Design review of a minibinder against a DUF465 protein

The target is a DUF465 domain-containing protein from Gammaproteobacteria, and the sequence shown may be a single domain of it. Its binding site is mostly helical, with acidic and basic side chains lying beside a few aromatic ones.

Target sequence: MSISDHALKVDFPDYKEVIRELRKTDPQFRELSDQYDALDKKIRGLEVRDVPTDDDHFRDMKQERAHLKDRLYHQFSKHS

Starting minibinder, 76 residues: SLSPEQREFLREVEREFWRLAEERGVAEFVRKYNYYDLIEVYALKYRKKGLSVKEAAELIVEYLEGKKKRYEAAAQ

A model of the two together, with the target as the first chain:
């Protein structure tokens, strides 16, 4: 099992330009993507430290990251 | 940290998950959009509910298959 980078541009390489443009032009998208980025950094920080947190809480954080990713995808996949 | 029993269950679920995901055309979606760690998240959740390896793997594939379909619908 690997600790991987979950940055939006890494996970959605085909949409890099759309994501960049939406972050500039859509404040609600910007806020949602910042929430995703902050949560991702928090998860990665916990993984790097190898310090156990509440296992259920840590797994809930990963679930939430996936939910934010889905919401972001639905916004930028519609944009063209 | 995982117990030895949790680690064994997860290994078995991951093996079955990838077998099913390849058969049902979900594996590439999981790799492309980096949903690897959801396999562990749901495997351990389903273990807590008493599901077998096979039942857990099937449900995880179904969950990701649904997500893949929603991604495809959004892109049209």
């Amino acid at each position: 099992m690997s600790i991987s980078d979950h940055a939006l541009k890494v996970d959605f390489p085909d949409y890099k330009e759309v994501i960049r443009e939406l972050r500039k032009t859509d404040p609600q998208f910007r806020e949602l993507s910042d929430q995703y980025d902050a949560l991702d950094k928090k998860i990665r920080g916990l993984e790097v430290r190898d310090v156990p947190t509440d296992d259920d809480h840590f797994r809930d954080m990963k679930q939430e990251r996936a939910h934010l990713k889905d919401r972001l995808y639905h916004q930028f996949s519609k944009h063209s | 940290s995982l117990s030895p029993e949790q680690r064994e269950f997860l290994r078995e679920v991951e093996r079955e998950f990838w077998r099913l995901a390849e058969e049902r055309g979900v594996a590439e979606f999981v790799r492309k959009y980096n949903y690897y760690d959801l396999i562990e998240v749901y495997a351990l959740k389903y273990r807590k509910k008493g599901l077998s390896v096979k039942e857990a793997a099937e449900l995880i594939v179904e969950y990701l298959e649904g997500k893949k379909k929603r991604y495809e619908a959004a892109a049209q």

At the outset, binder helix 3 runs along the target from Asp56 to Asp70. Binder helix 2 and the following loop reach target Asp11, Phe12 and Lys69, while helix 4 meets target Asp70 and Tyr73. All structures and binding effects described here are computed, not measured. Every change is made in the binder, and each mutant is built from and compared with the reference, meaning the best design up to that point.

1. Arginine in place of Lys67 is predicted to weaken binding. The lysine rests against target Asp70 and forms a salt bridge with it, whereas the mutant cannot be placed reliably. Since arginine is also positive, side-chain shape may matter here as well as charge.

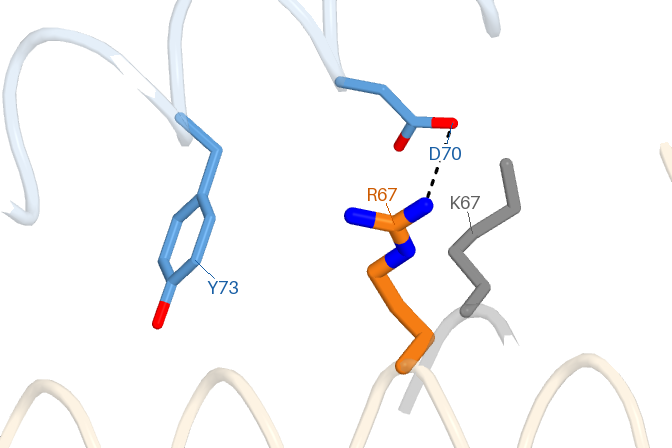
Arginine (orange) in place of binder Lys67 (gray), with target Asp70 and Tyr73 in blue. The close-ups each come from a single predicted structure, whose polar contacts are dashed; some don't hold up in repeat predictions, and the text doesn't count them.

2. Glutamate in place of Leu38 leaves predicted affinity about the same, and leucine stays. Both side chains lie against target Ala66, so the carbon stem of glutamate may supply much of the contact that leucine does.

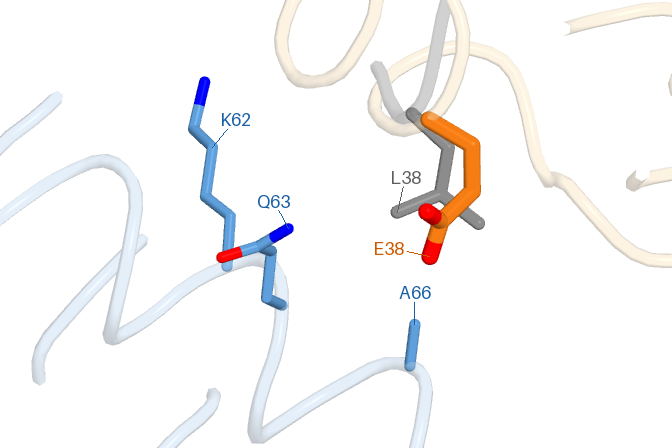
Glutamate in place of binder Leu38, with target Lys62, Gln63 and Ala66.

3. Glutamine in place of Lys67 brings a large predicted loss. No dependable bound arrangement emerges. A neutral amide cannot reproduce the lysine's salt bridge to target Asp70, which plausibly explains why it fares worse than arginine.

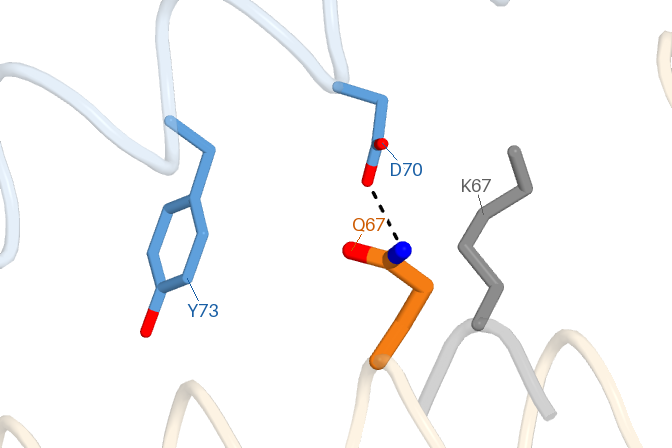
Glutamine in place of binder Lys67, near target Asp70 and Tyr73.

4. With aspartate in place of Tyr33 and arginine in place of Lys67, predicted affinity falls sharply. In the reference, Tyr33 touches target Phe12 and its backbone hydrogen-bonds to target Lys69; the mutant's placement is uncertain. The arginine alone costs less, suggesting that a short acid beside the target's phenyl ring adds to the damage.

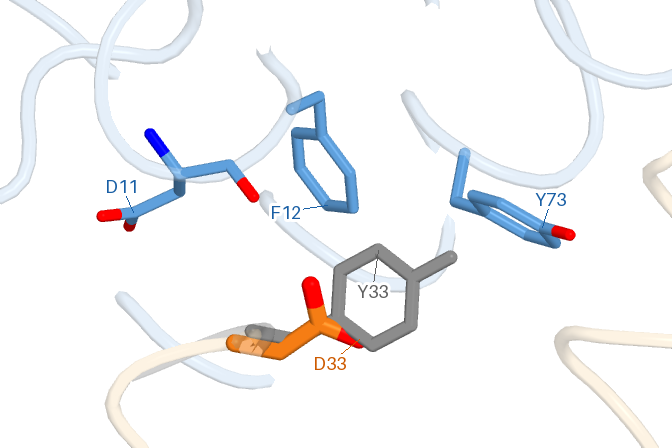
Aspartate in place of binder Tyr33, overlaid on the earlier design's pose, with target Asp11, Phe12 and Tyr73.

5. Phenylalanine in place of Leu44, together with arginine in place of Tyr63, is predicted to strengthen binding, and this mutant becomes the reference. Like the leucine, the phenylalanine lies against target Arg59, where a flat ring may suit the planar guanidinium group. Binder Tyr63 only grazes target His67, and its replacement has no lasting contact. Binder Glu40 also gains packing and a salt bridge with target Arg59. Neither change can be credited separately.

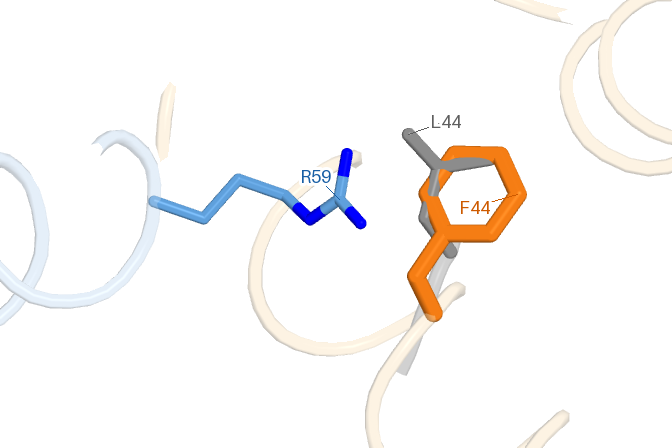
Phenylalanine in place of binder Leu44, beside target Arg59.

6. Glutamine in place of Asn34 and tyrosine in place of Glu40 come out far behind in the prediction. In the reference, Asn34 hydrogen-bonds to target His6, Asp11 and the backbone of Asp5, while binder Glu40 pairs with target Arg59. The mutant yields no trustworthy complex. A longer amide might misalign those hydrogen bonds, and tyrosine removes the charge pair, so either could be responsible.

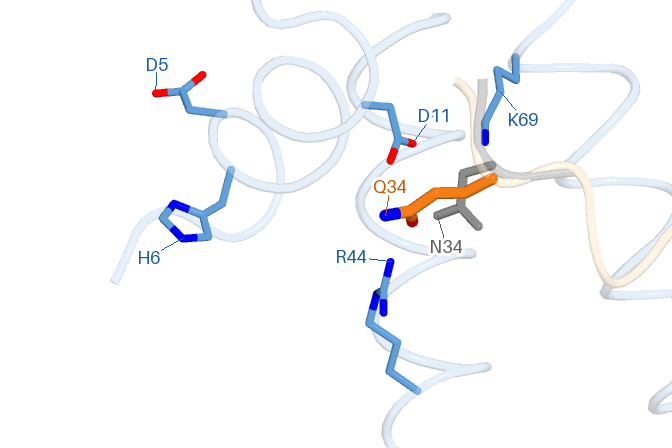
Glutamine in place of binder Asn34, with target Asp5, His6, Asp11, Arg44 and Lys69.

7. Valine in place of Leu38 plus tyrosine in place of Val41 is predicted to weaken binding greatly. The original leucine covers target Ala66, and the original valine sits against target Arg59 and Gln63. Tyrosine may be too bulky, or the new valine too short, but the modelled complex is too uncertain to tell.

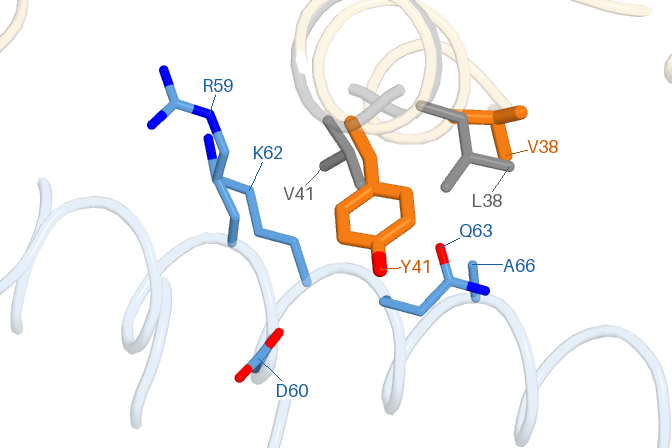
Tyrosine in place of binder Val41 and valine in place of Leu38, with target Arg59, Gln63 and Ala66.

8. With glutamate in place of Asp37 and lysine in place of Leu38, predicted affinity is much lower. The aspartate contacts target Lys62 and forms a salt bridge with target Arg65; the mutant has no reliable position. The longer acid may spoil that geometry, or the new lysine, facing target Ala66, may be repelled by nearby target lysines.

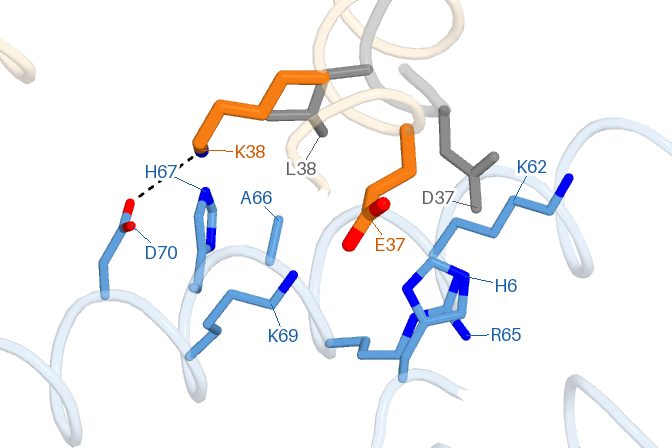
Glutamate in place of binder Asp37 and lysine in place of Leu38, with target Lys62, Arg65, Ala66 and Lys69.

9. Glutamine in place of Tyr35 gives a predicted gain and is carried forward. The tyrosine contacts target Ala66 and Lys69 and hydrogen-bonds to target Asp70, while glutamine merely brushes that lysine. Elsewhere, binder Tyr33 gains contact with target Tyr73, binder Asp37 pairs with target Lys62, and the backbone of binder Ala74 hydrogen-bonds to target Ser77. Removing the ring may let the surrounding interface settle better.

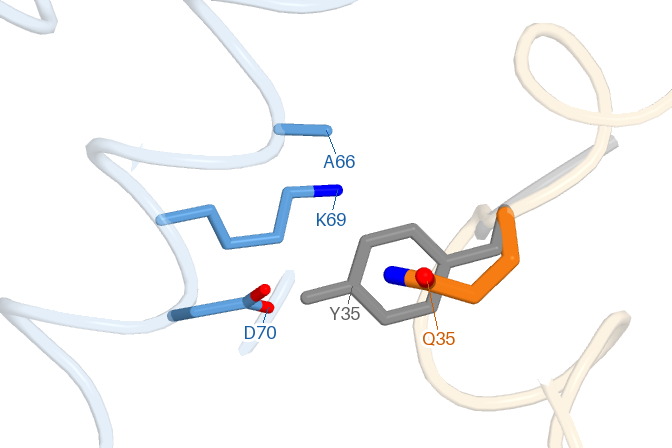
Glutamine in place of binder Tyr35, with target Ala66, Lys69 and Asp70.

10. With alanine in place of Leu38, predicted affinity falls. The contact with target Ala66 disappears, probably because a methyl group cannot span the gap. Salt bridges shift too: binder Glu40 moves from target Arg59 to Lys62, and binder Asp37 and Lys45 lose their pairings with target Lys62 and Asp60, respectively.

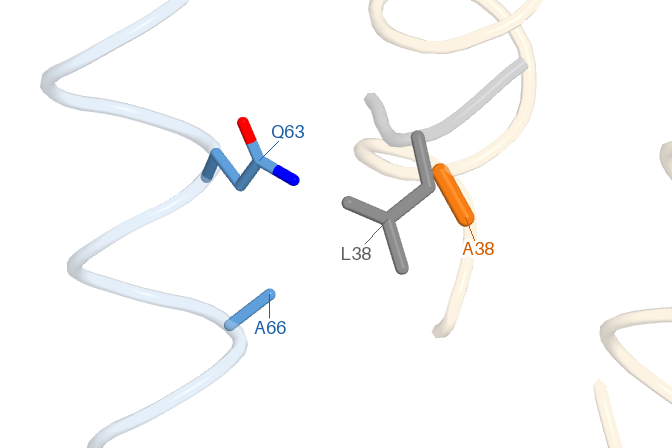
Alanine in place of binder Leu38, with target Gln63 and Ala66.

11. Leucine in place of Tyr33 produces a large predicted loss. It keeps the contact with target Phe12 and the backbone hydrogen bond to target Lys69, but no longer reaches target Tyr73. The tyrosine's value may lie in touching both aromatic rings at once.

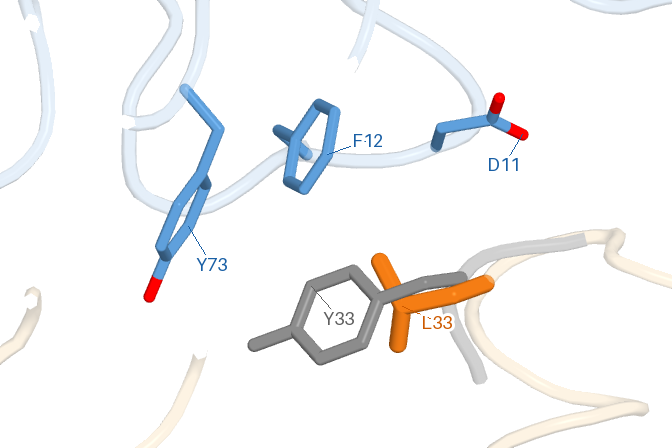
Leucine in place of binder Tyr33, with target Asp11, Phe12 and Tyr73.

12. Alanine in place of Asn34 comes out behind in the prediction. Both residues touch target Asp11 and bond through their backbone to target Lys69, so local contacts do not explain the result. The cost may be indirect: binder Asp37 and Lys45 lose salt bridges, although binder Glu40 gains one with target Lys62 and binder Leu38 reaches target Gln63.

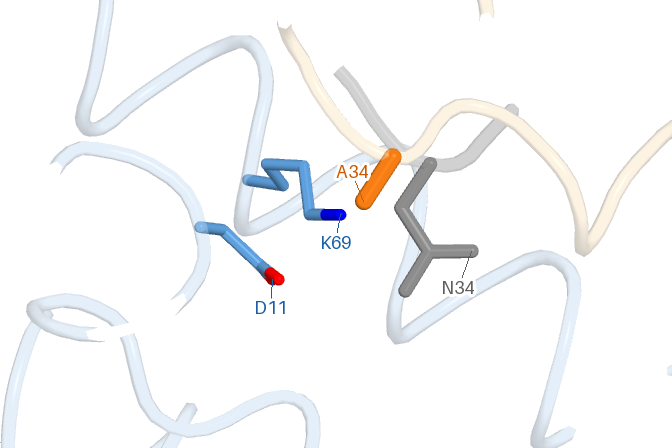
Alanine in place of binder Asn34, near target Asp11 and Lys69.

13. Asparagine in place of Lys67 is predicted to weaken binding severely. The packing and salt bridge with target Asp70 give way to a glancing contact. Taken with the arginine and glutamine results, this suggests that the position needs both the charge and the slender reach of lysine.

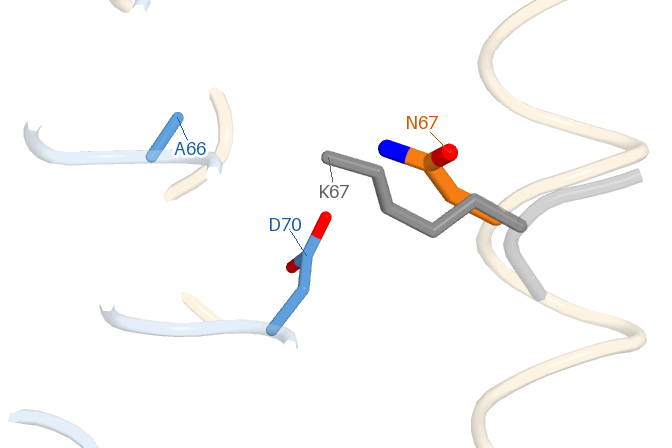
Asparagine in place of binder Lys67, with target Ala66 and Asp70.

14. With arginine in place of Ser1 and tyrosine in place of Phe44, predicted affinity is lower. The serine's backbone hydrogen bond to target Asp55 is exchanged for a salt bridge to target Asp50. The tyrosine stays against target Arg59 and adds packing and a hydrogen bond with target Asp55, while binder Val41 reaches target Lys62. These contacts do not account for the loss, and neither change is isolated.

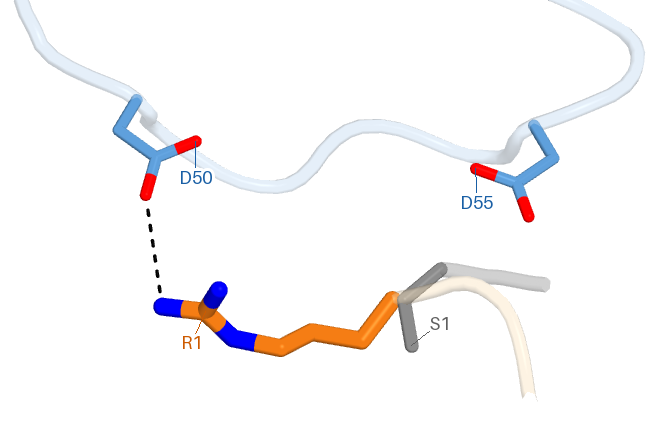
Arginine in place of binder Ser1, with target Asp50 and Asp55.

15. Lysine in place of Tyr71 leads to a steep predicted loss. The tyrosine hydrogen-bonds to target Asp70 and lies against both it and target Tyr73; the mutant cannot be positioned with confidence. A possible charge pair seems a poor substitute for the ring and its hydroxyl.

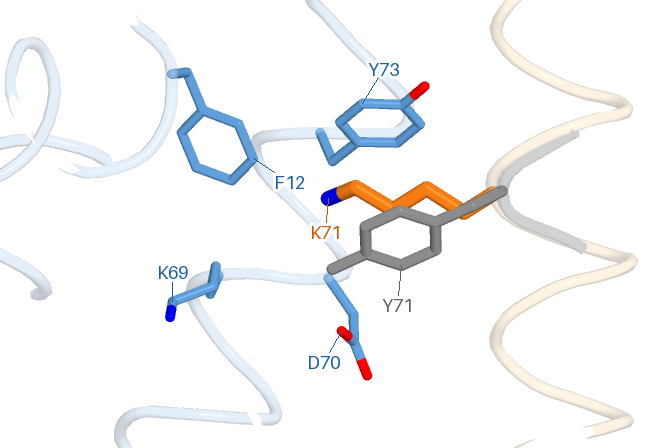
Lysine in place of binder Tyr71, overlaid on the earlier design's pose, with target Phe12, Lys69, Asp70 and Tyr73.

16. Glutamate in place of Tyr33 makes predicted affinity fall sharply. Contacts with target Phe12 and Lys69 persist, but the one with target Tyr73 goes, and binder Tyr71 stops packing against target Asp70. Besides lacking a ring, glutamate may be repelled by target Asp11 and Asp14.

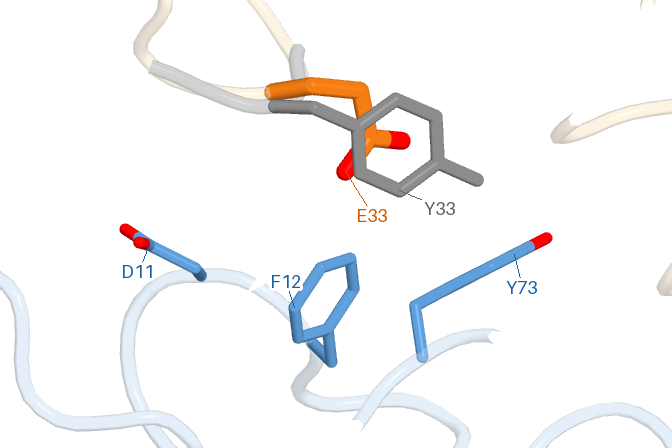
Glutamate in place of binder Tyr33, with target Asp11, Phe12 and Tyr73.

17. With tryptophan in place of Ala74, predicted affinity rises, and the mutant becomes the reference. The alanine touches target Tyr73 and His74, with a backbone hydrogen bond to target Ser77. Tryptophan gives up that bond, keeps both packing contacts and extends to target Asp70. Its broad indole probably buries more of this partly aromatic surface.

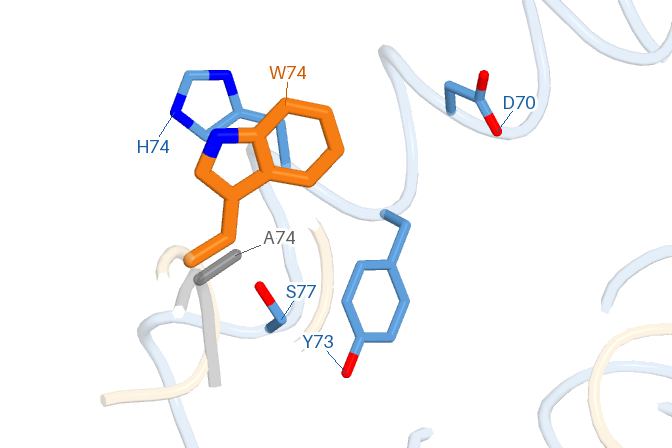
Tryptophan in place of binder Ala74, with target Asp70, Tyr73, His74 and Ser77.

18. Asparagine in place of Lys48 comes out about level in the prediction and is not kept. The salt bridge to target Asp56 vanishes with nothing to replace it, suggesting that this peripheral charge pair contributes little.

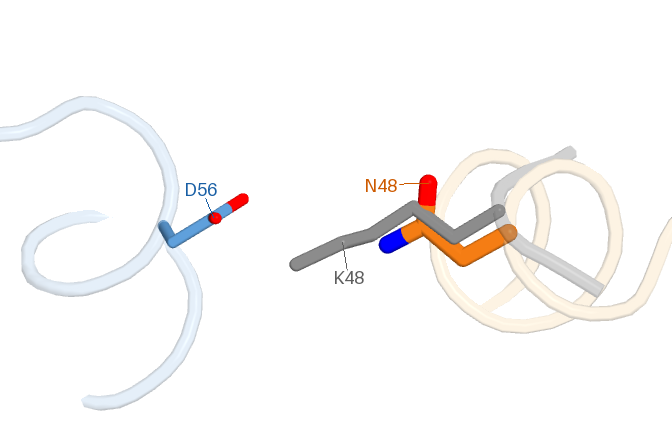
Asparagine in place of binder Lys48, with target Asp56.

19. Arginine in place of Tyr33 leaves predicted affinity essentially unchanged, so the reference stands. Arginine loses target Tyr73 but retains the contacts with target Phe12 and Lys69, adding a salt bridge to target Asp14 and a hydrogen bond to the backbone of target Asp11. Binder Tyr71 also picks up target Phe12. These additions may provide the compensation that leucine and the acids lack.

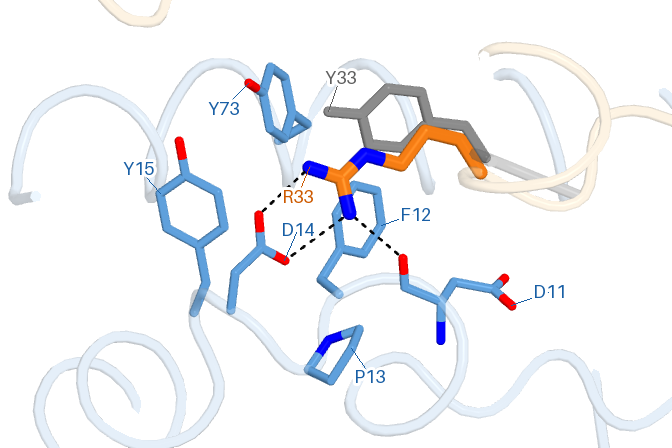
Arginine in place of binder Tyr33, with target Asp11, Phe12, Asp14 and Tyr73.

The best design overall is mutant 17, with glutamine in place of Tyr35, phenylalanine in place of Leu44, arginine in place of Tyr63 and tryptophan in place of Ala74. It comes out far ahead of the starting design in the prediction, and its interface is modelled with confidence.

Final sequence: SLSPEQREFLREVEREFWRLAEERGVAEFVRKYNQYDLIEVYAFKYRKKGLSVKEAAELIVERLEGKKKRYEAWAQ

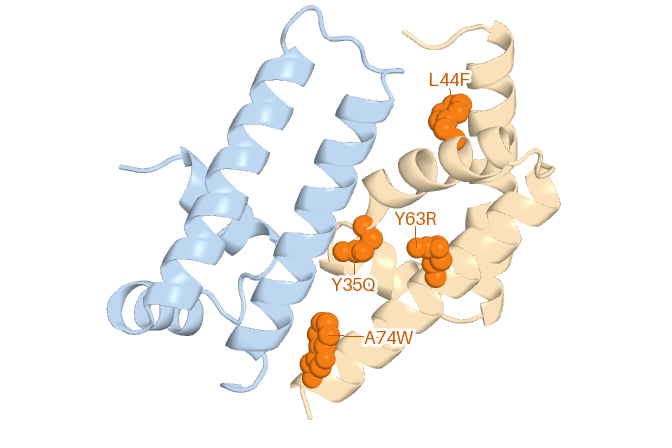
The whole final complex, with the target pale blue, the binder pale orange and the side chains that differ from the start as orange spheres.

The predictions favor a binder anchored around target Phe12, Asp70 and Tyr73. On the binder, that means Lys67 for the salt bridge, Tyr71 for packing and a hydrogen bond, Trp74 for broad coverage, and Tyr33 to span the target's two rings, with arginine a comparable alternative at 33. Glutamine is preferred to tyrosine at binder position 35, and asparagine to alanine at 34. Binder position 38 needs enough length to reach target Ala66, which leucine or glutamate supplies. Binder Phe44 and Glu40 engage target Arg59, although the predicted gain with phenylalanine is seen only alongside binder Arg63. The salt bridge from binder Lys48 appears dispensable.

Binder changes to avoid, according to the predictions, are leucine or an acid at 33, alanine at 34 or 38, arginine or a neutral amide at 67, and lysine at 71. Binder Asp37, Glu40 and Val41 are worth keeping provisionally, since each is replaced only in a double mutant with a large predicted loss.